# Fitting a helical minibinder to a YCII-related domain

How does a small protein grip a surface where short hydrophobic side chains lie among charged and polar groups? That is the problem posed by this YCII-related domain-containing protein, whose site mixes alanines, leucines and prolines with glutamate, glutamine and serine. The 77-residue binder approaches it with its second helix, the following loop and part of its third helix.

Target: MEFDRFSVALLVLRDDAPELDEQAAGELQDAHMAHLASMHVSGAAVAGGPLRHGTFRGLTILTVDPDEARRLAEADPAVQAGRFRVEILPWMVPGGAMSFSNTFFPRSRADVS

Starting binder: SELEELKKTARELLPKAEKLYKKFEKQGKESKKIVARLKAIIAILRYLITAPDAFIILTFKSFFNFKKTLKEAEKNS

Predicted starting complex, target first:
Amino acid sequence: MEFDRFSVALLVLRDDAPELDEQAAGELQDAHMAHLASMHVSGAAVAGGPLRHGTFRGLTILTVDPDEARRLAEADPAVQAGRFRVEILPWMVPGGAMSFSNTFFPRSRADVS
Amino acid sequence: SELEELKKTARELLPKAEKLYKKFEKQGKESKKIVARLKAIIAILRYLITAPDAFIILTFKSFFNFKKTLKEAEKNS
């Protein structure tokens, strides 16, 4: 049996995440969402979204190897600002068991409101 | 273009923000809020400079707020 390989990127809320006022938090959120959308358009990310968990706040499924996935995920403004840290999990599924629609990721808060 | 002007402004603001961040970071807990704000601004500016044009449009409102924050930080330094 052949397997399809992905890298799963988890965004983990840091204990020392900065406290930002509403405006600053929104600006960072917009930049974060734009980064996720750019990974999708390049073909590196095929799915992703927020998690409803206290500490694990985001999940992205990437088609690149774990080292490249870490590089891309750590370029996220929200990671660079110290809000999140990244966990990269190699993931294997039976070949052809998953497919991903070709829909766009939201690029900012405006796209989801 | 508006995007080219945005990136030019981001390149001008980034070194100012970085200098202020280093100054306030050394002042410890009394500057915690401005340090957090500056770190976020720096992350956003760096992203704007390097991101593909098609996917990063921050509003000019955000840049106005960044300039205001840096100006106030300089005044208080």
């Amino acid at each position: 049996m052949e397997f399809d390989r992905f890298s799963v990127a988890l965004l983990v809320l840091r204990d020392d995440a900065p406290e930002l006022d509403e405006q600053a938090a929104g600006e960072l959120q917009d930049a974060h969402m734009a980064h996720l959308a750019s990974m999708h358009v390049s073909g590196a990310a095929v799915a992703g979204g927020p998690l409803r968990h206290g500490t694990f706040r985001g999940l992205t499924i990437l088609t690149v190897d774990p080292d490249e996935a870490r590089r891309l995920a750590e370029a996220d403004p929200a990671v660079q600002a110290g809000r999140f840290r990244v966990e990269i999990l190699p993931w294997m599924v039976p070949g052809g068991a998953m497919s991903f629609s070709n829909t766009f990721f939201p690029r900012s808060r405006a796209d989801v409101s | 273009s508006e995007l080219e002007e945005l990136k030019k402004t981001a390149r001008e603001l980034l070194p100012k923000a970085e200098k202020l961040y280093k100054k306030f970071e050394k002042q410890g807990k009394e500057s915690k809020k401005i340090v957090a704000r500056l770190k976020a601004i720096i992350a956003i500016l760096r992203y704007l400079i390097t991101a593909p044009d098609a996917f990063i449009i921050l509003t000019f409102k955000s840049f106005f707020n960044f300039k205001k924050t840096l100006k106030e930080a300089e005044k208080n330094s």

All structures and binding effects here are a prediction model's presumably reasonable guesses, and none is measured. Each mutant is made from, and compared with, the best design so far, called the reference.

## The face of helix 2

The binder's Y47 rests against the target's A34, H35 and P77 and hydrogen-bonds to the backbone of A34 and H35. Does Y47L reduce predicted affinity?

Prediction: Yes, sharply. The mutant has no reliable binding pose. Leucine may lack the reach and flat surface with which a ring spans these residues.

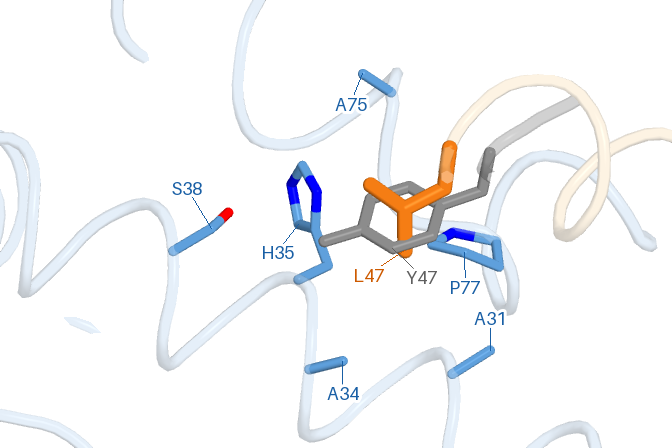
Y47L near the target's A34, H35 and P77, with the old side chain gray, the new one orange and target residues blue. Here and below, any dashes link polar atoms that lie close in one sampled model; the description keeps to bonds found in a majority of the models.

The binder's A43 sits against the target's P77, Q80 and A81. Is A43V tolerated without loss of modelled affinity?

Prediction: No, affinity is lost. Valine keeps the same neighbours, and a salt bridge appears between binder R37 and target D21. The branched side chain probably crowds a spot that suits a methyl group.

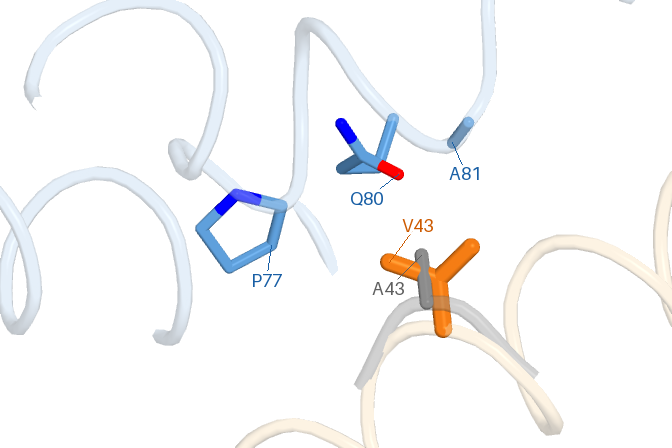
A43V beside the target's P77, Q80 and A81.

The binder's K39 leans on the target's A81. How would you describe the impact of K39R on predicted binding?

Prediction: Positive, most likely, and this mutant becomes the reference. Arginine keeps that contact and adds hydrogen bonds to the backbone of target Q80 and A81. Its guanidinium group plausibly reaches carbonyls left exposed where the target helix ends.

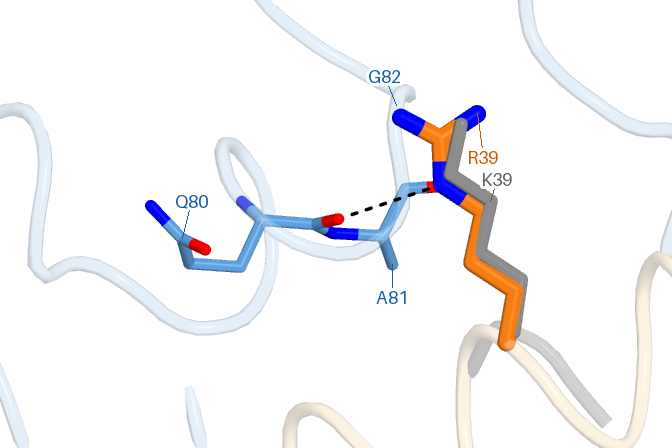
K39R with the target's Q80, A81 and G82.

Binder R39 and A43 meet the target around Q80 and A81, while I44 contacts target E27, L28 and A31. Would R39T/A43S/I44Y be expected to raise or lower binding?

Prediction: Lower it greatly. No convincing pose emerges. Shortening residue 39, making 43 polar and enlarging 44 could each hurt, and their effects cannot be separated.

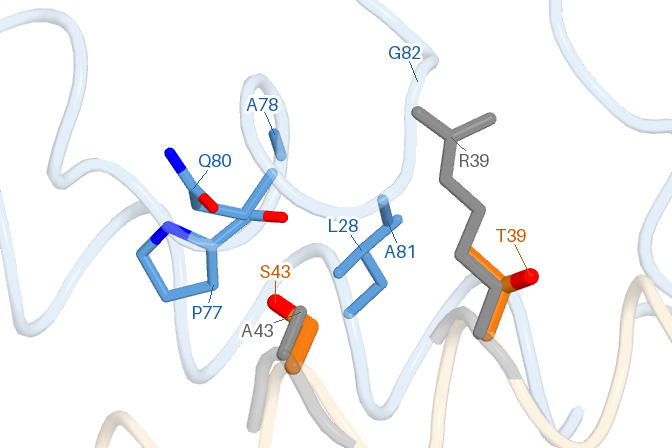
R39T and A43S, laid onto the earlier pose, near the target's P77, Q80 and A81.

Does I44W alone, replacing the isoleucine against the target's E27, L28 and A31, improve modelled binding, or is it a liability?

Prediction: It is a severe liability. The model cannot place this mutant confidently. Tryptophan is probably too bulky to fit against the target helix here.

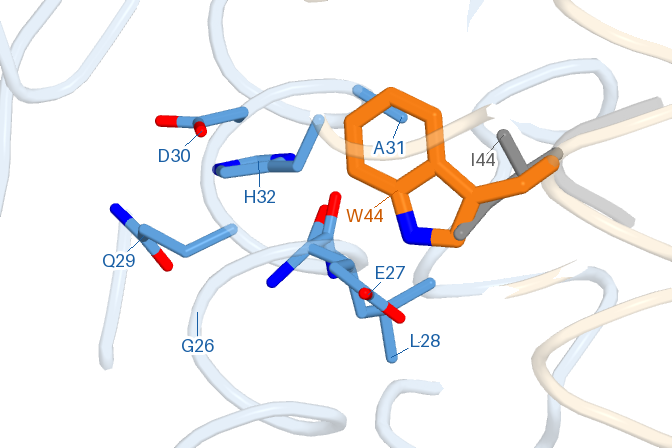
I44W, laid onto the earlier pose, beside the target's E27, L28 and A31.

## The loop and its helix 2 neighbours

In the binder's loop, I57 touches the target's D30 and S108. Does I57F reduce predicted affinity?

Prediction: Yes, it reduces it. Phenylalanine lies against target R107 instead, and that contact apparently does not repay the ones given up.

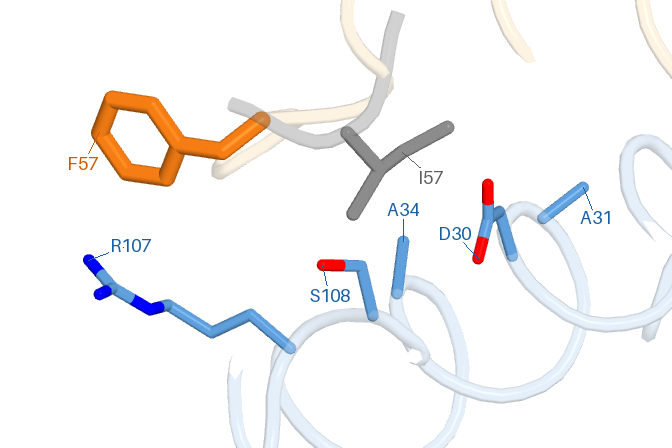
I57F among the target's D30, R107 and S108.

Binder R37 contacts target A24 and forms a salt bridge with E27, I44 meets target E27, L28 and A31, and I56 has no lasting contact. Is R37Y/I44M/I56A tolerated without loss of computed affinity?

Prediction: No, much affinity is lost. Tyrosine moves to target L20 and D21, hydrogen-bonding to D21, while methionine keeps isoleucine's partners and A56 stays clear. Binder L58 and N65 gain contacts with target R107 and E27, respectively, and I57 leaves target D30. The missing salt bridge is a plausible cause, though no replacement is isolated.

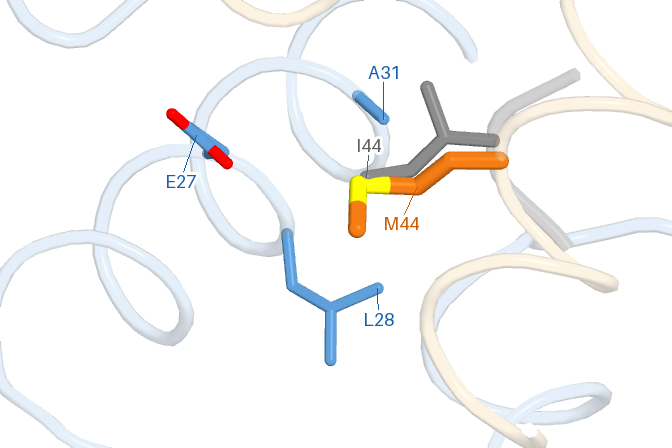
I44M against the target's E27, L28 and A31.

How would you describe the impact on modelled binding of A43D, at the alanine facing the target's P77, Q80 and A81?

Prediction: Strongly negative, most likely. No dependable pose is found. Aspartate would presumably bury a charge in a tight space with nothing to balance it.

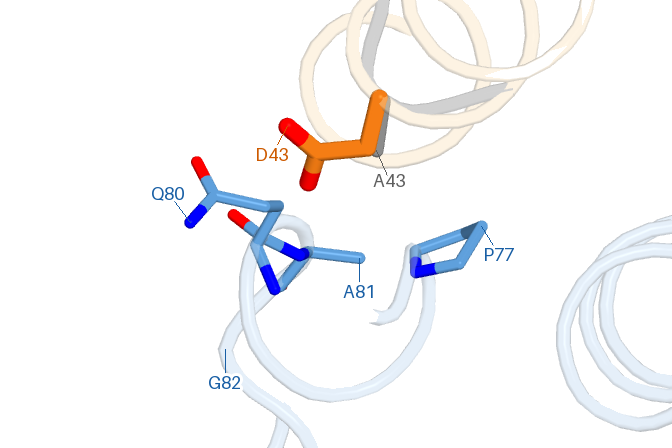
A43D, laid onto the earlier pose, near the target's P77, Q80 and A81.

Binder R39 bonds to the backbone of target Q80 and A81, Y47 covers target A34, H35 and P77, and I57 touches target D30 and S108. Would R39K/Y47P/I57V be expected to raise or lower binding?

Prediction: Lower it, most likely. Lysine retains only the packing on target A81, proline merely grazes A75, and valine settles on A37, S38 and R107. Losing the hydrogen bonds and the ring may both matter, and proline can also distort a helix.

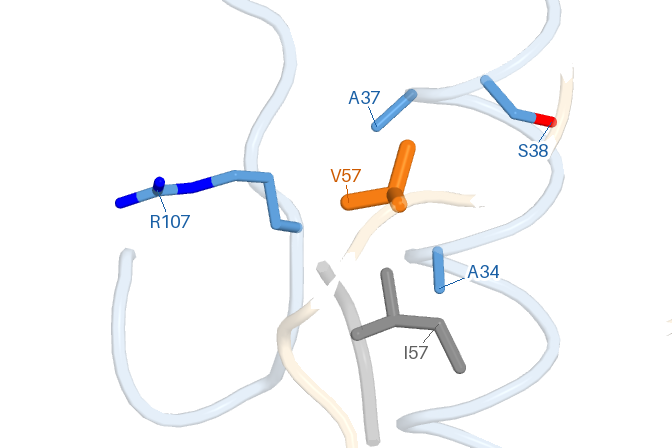
I57V near the target's A37, S38 and R107, with the old binder laid onto the new pose.

Does R39I, replacing the arginine bonded to the backbone of target Q80 and A81, improve predicted binding, or is it a liability?

Prediction: It is a liability. Isoleucine still touches target A81, but its side chain cannot hydrogen-bond. The pose shifts, separating binder Y47 from target A34 and binder I57 from target D30. This suggests that arginine helps hold the binder in register.

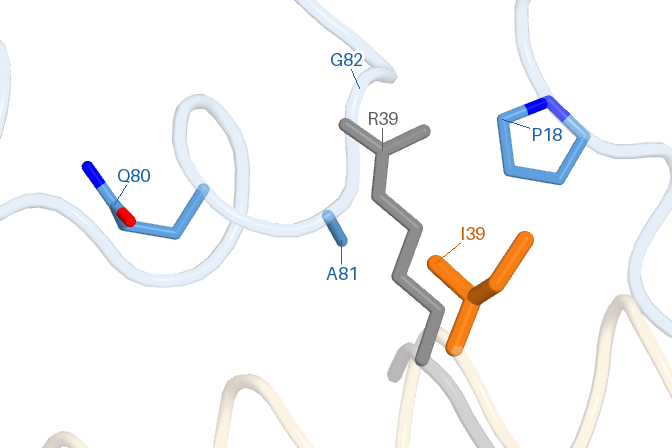
R39I beside the target's Q80 and A81.

Binder R39, A43 and Y47 together cover the target's Q80, A81, P77, A34 and H35. Does R39V/A43E/Y47Q reduce modelled affinity?

Prediction: Yes, it reduces it. The binder adopts a different pose, with valine on target P77, Q80 and A81, glutamate on A31, H35 and P77, and glutamine hydrogen-bonded to S38. The rearrangement may make room for glutamate, but individual effects are unclear.

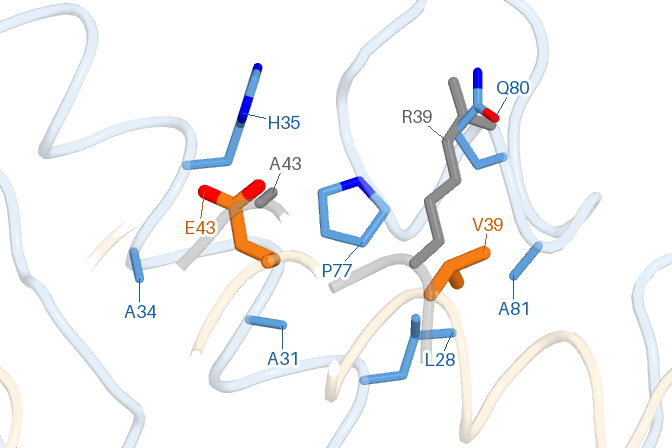
A43E and R39V near the target's H35, P77 and A81, with the old binder laid onto the new pose.

Binder Y47 lies on target A34, H35 and P77, while A54 and F55 make no persistent contact in the current reference. Is Y47F/A54N/F55I tolerated without loss of predicted affinity?

Prediction: Yes, and affinity even improves, making this the new reference. Phenylalanine keeps tyrosine's partners, asparagine brushes target V41, and isoleucine packs against target A34, A37 and S38. Binder P52 also reaches target S38. A better-seated loop alongside a preserved ring could explain the gain, but no single replacement can be credited.

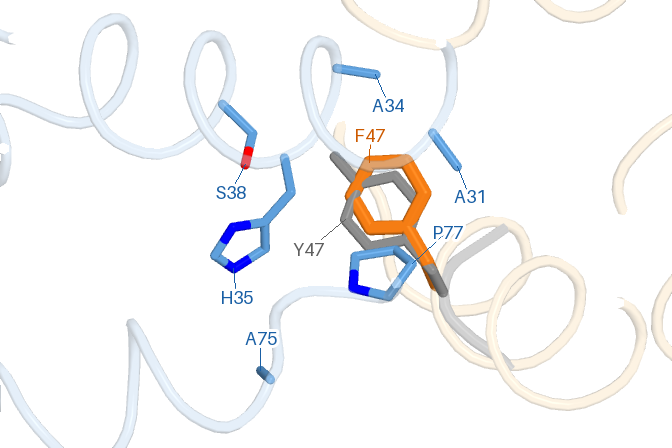
Y47F against the target's A34, H35 and P77.

Binder I55 now rests on target A34, A37 and S38. How would you describe the impact of I55V on computed binding?

Prediction: Negligible, most likely, and the reference keeps I55. Valine holds target A37 and S38 but loses A34, suggesting that this last contact contributes little.

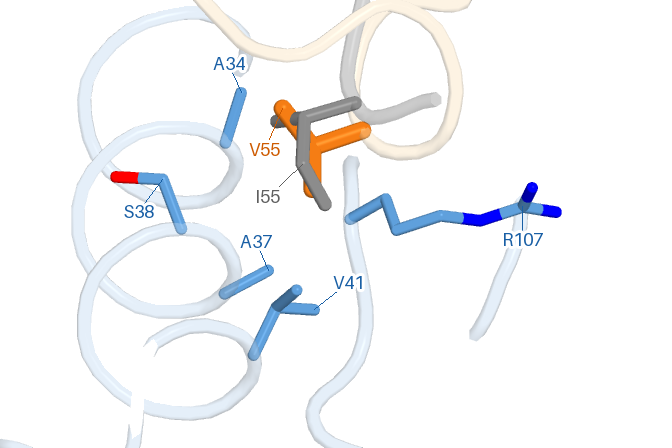
I55V near the target's A34, A37 and S38.

## Helices 2 and 3 and the loop between them

Binder I44 lies against target E27, L28 and A31. Relative to the reference, would I44V be expected to raise or lower binding?

Prediction: Lower it, most likely. Valine reaches target L28 and A31 but falls short of E27. Taken with the tryptophan mutant, this points to a narrow size preference.

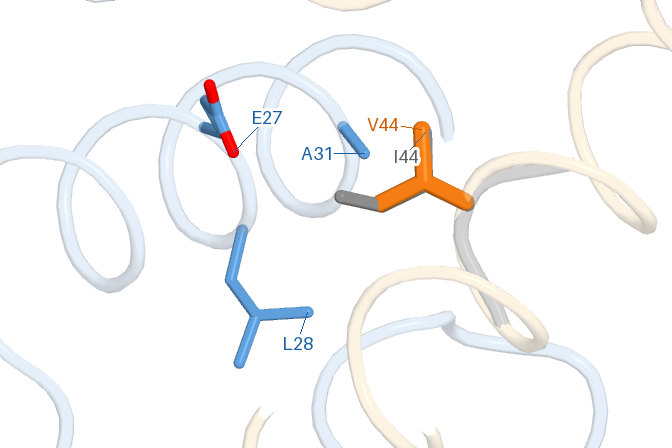
I44V beside the target's E27, L28 and A31.

On helix 3, binder N65 touches target Q23. Does N65R improve modelled binding, or is it a liability?

Prediction: It improves binding and becomes the reference. Arginine keeps the Q23 contact and forms a salt bridge with target E27. Its length and charge probably let it share this glutamate with binder R37.

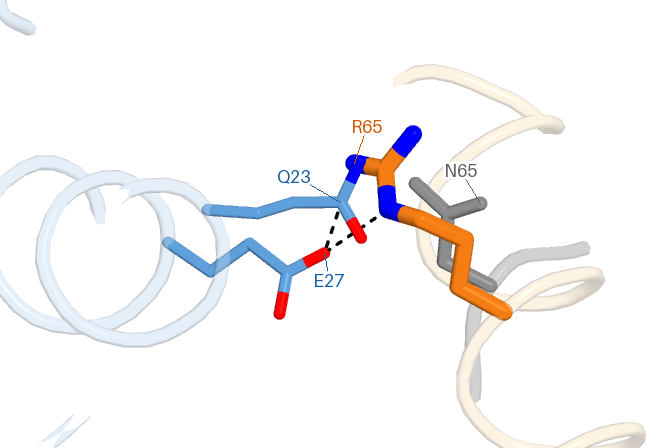
N65R with the target's Q23 and E27.

Does A43L, replacing the methyl group against target P77, Q80 and A81, reduce predicted affinity?

Prediction: Yes, drastically. The mutant finds no trustworthy pose. Since valine and leucine both fare worse than alanine, the limit here seems to be space, which extra hydrophobicity cannot overcome.

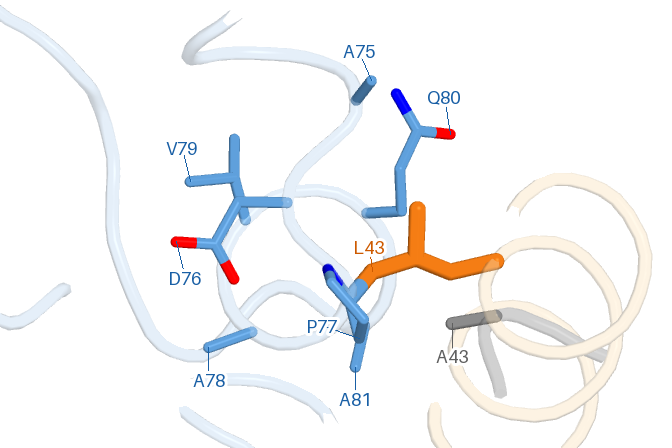
A43L near the target's P77, Q80 and A81.

Binder T59, in the loop, has no consistent contact with the target. Is T59L tolerated without loss of modelled affinity?

Prediction: No, the loss is large. Leucine reaches target D30 and A31, and binder L58 takes over from I57 at target R107. The new contacts do not explain the drop, though an unfavourable reshaping of the loop might.

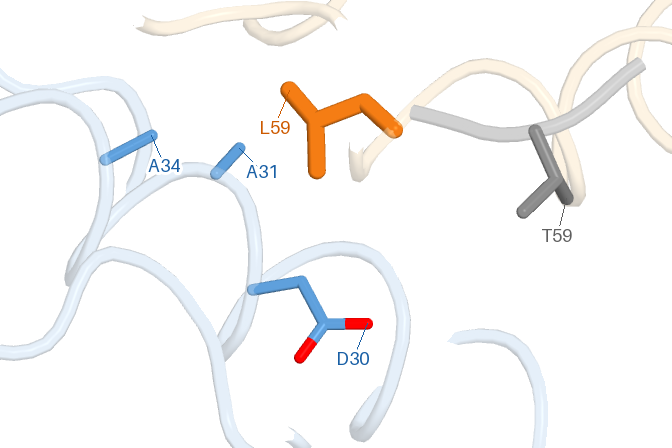
T59L near the target's D30 and A31, with the old binder laid onto the new pose.

Binder R46 only skims target Q80. How would you describe the impact of R46K on predicted binding?

Prediction: Negative, most likely. Lysine makes no lasting target contact, and binder I57 loses target R107. Such modest changes leave the cause uncertain.

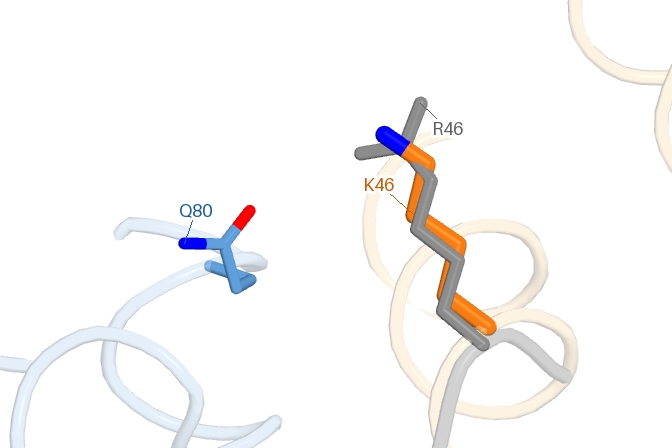
R46K near the target's Q80.

Binder R37 lies on target A24 and pairs with target E27. Would R37L be expected to raise or lower binding?

Prediction: Lower it substantially. The model gives no credible pose, even with binder R65 still present. Leucine cannot form a salt bridge, so this pairing probably helps anchor helix 2.

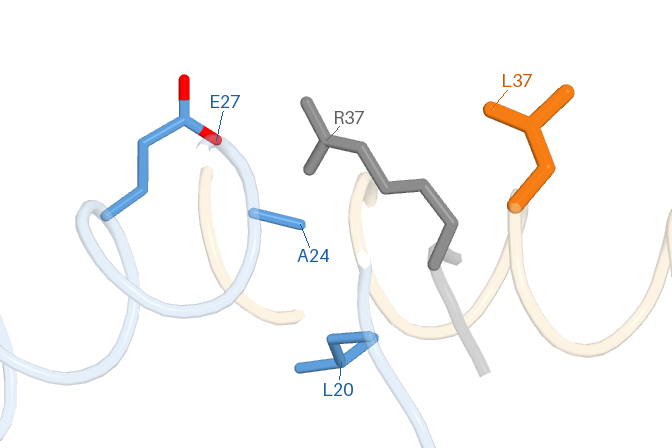
R37L, laid onto the earlier pose, near the target's L20, A24 and E27.

## What this target wants

The best design carries K39R/Y47F/A54N/F55I/N65R. It is predicted to bind far better than the starting binder, with a confidently modelled interface.

Final binder: SELEELKKTARELLPKAEKLYKKFEKQGKESKKIVARLRAIIAILRFLITAPDNIIILTFKSFFRFKKTLKEAEKNS

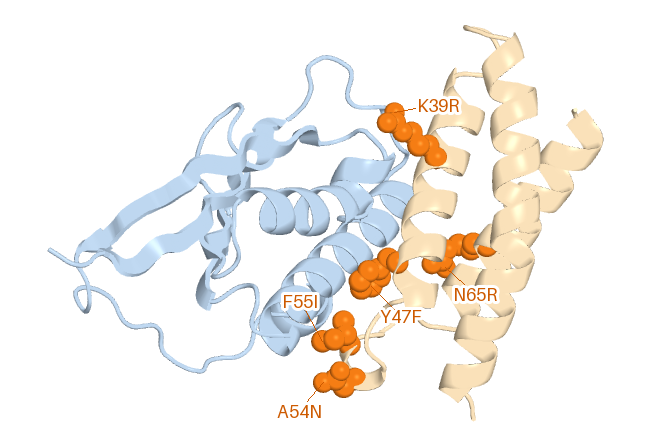
The final complex, with the target pale blue, the binder pale orange and side chains that differ from the start as orange spheres.

The predictions favor a closely fitted helix 2: alanine at binder position 43 against target P77, Q80 and A81, isoleucine at 44 against target E27, L28 and A31, and an aromatic ring at 47 over target A34, H35 and P77. Binder A36, A40 and F66 also make contact, but are untested.

Around that core, the predictions favor arginine at binder positions 37 and 65 to pair with target E27, and at 39 to reach the backbone of target Q80 and A81. In the loop, isoleucine or valine serves at 55, and I57 and T59 are best retained, as is R46 on helix 2.

The changes to avoid, by these predictions, are added bulk or charge at 43, a much larger or a shorter side chain at 44, loss of the ring at 47, and hydrophobic substitutes for R37 or R39. Extra contacts alone do not guarantee better predicted binding.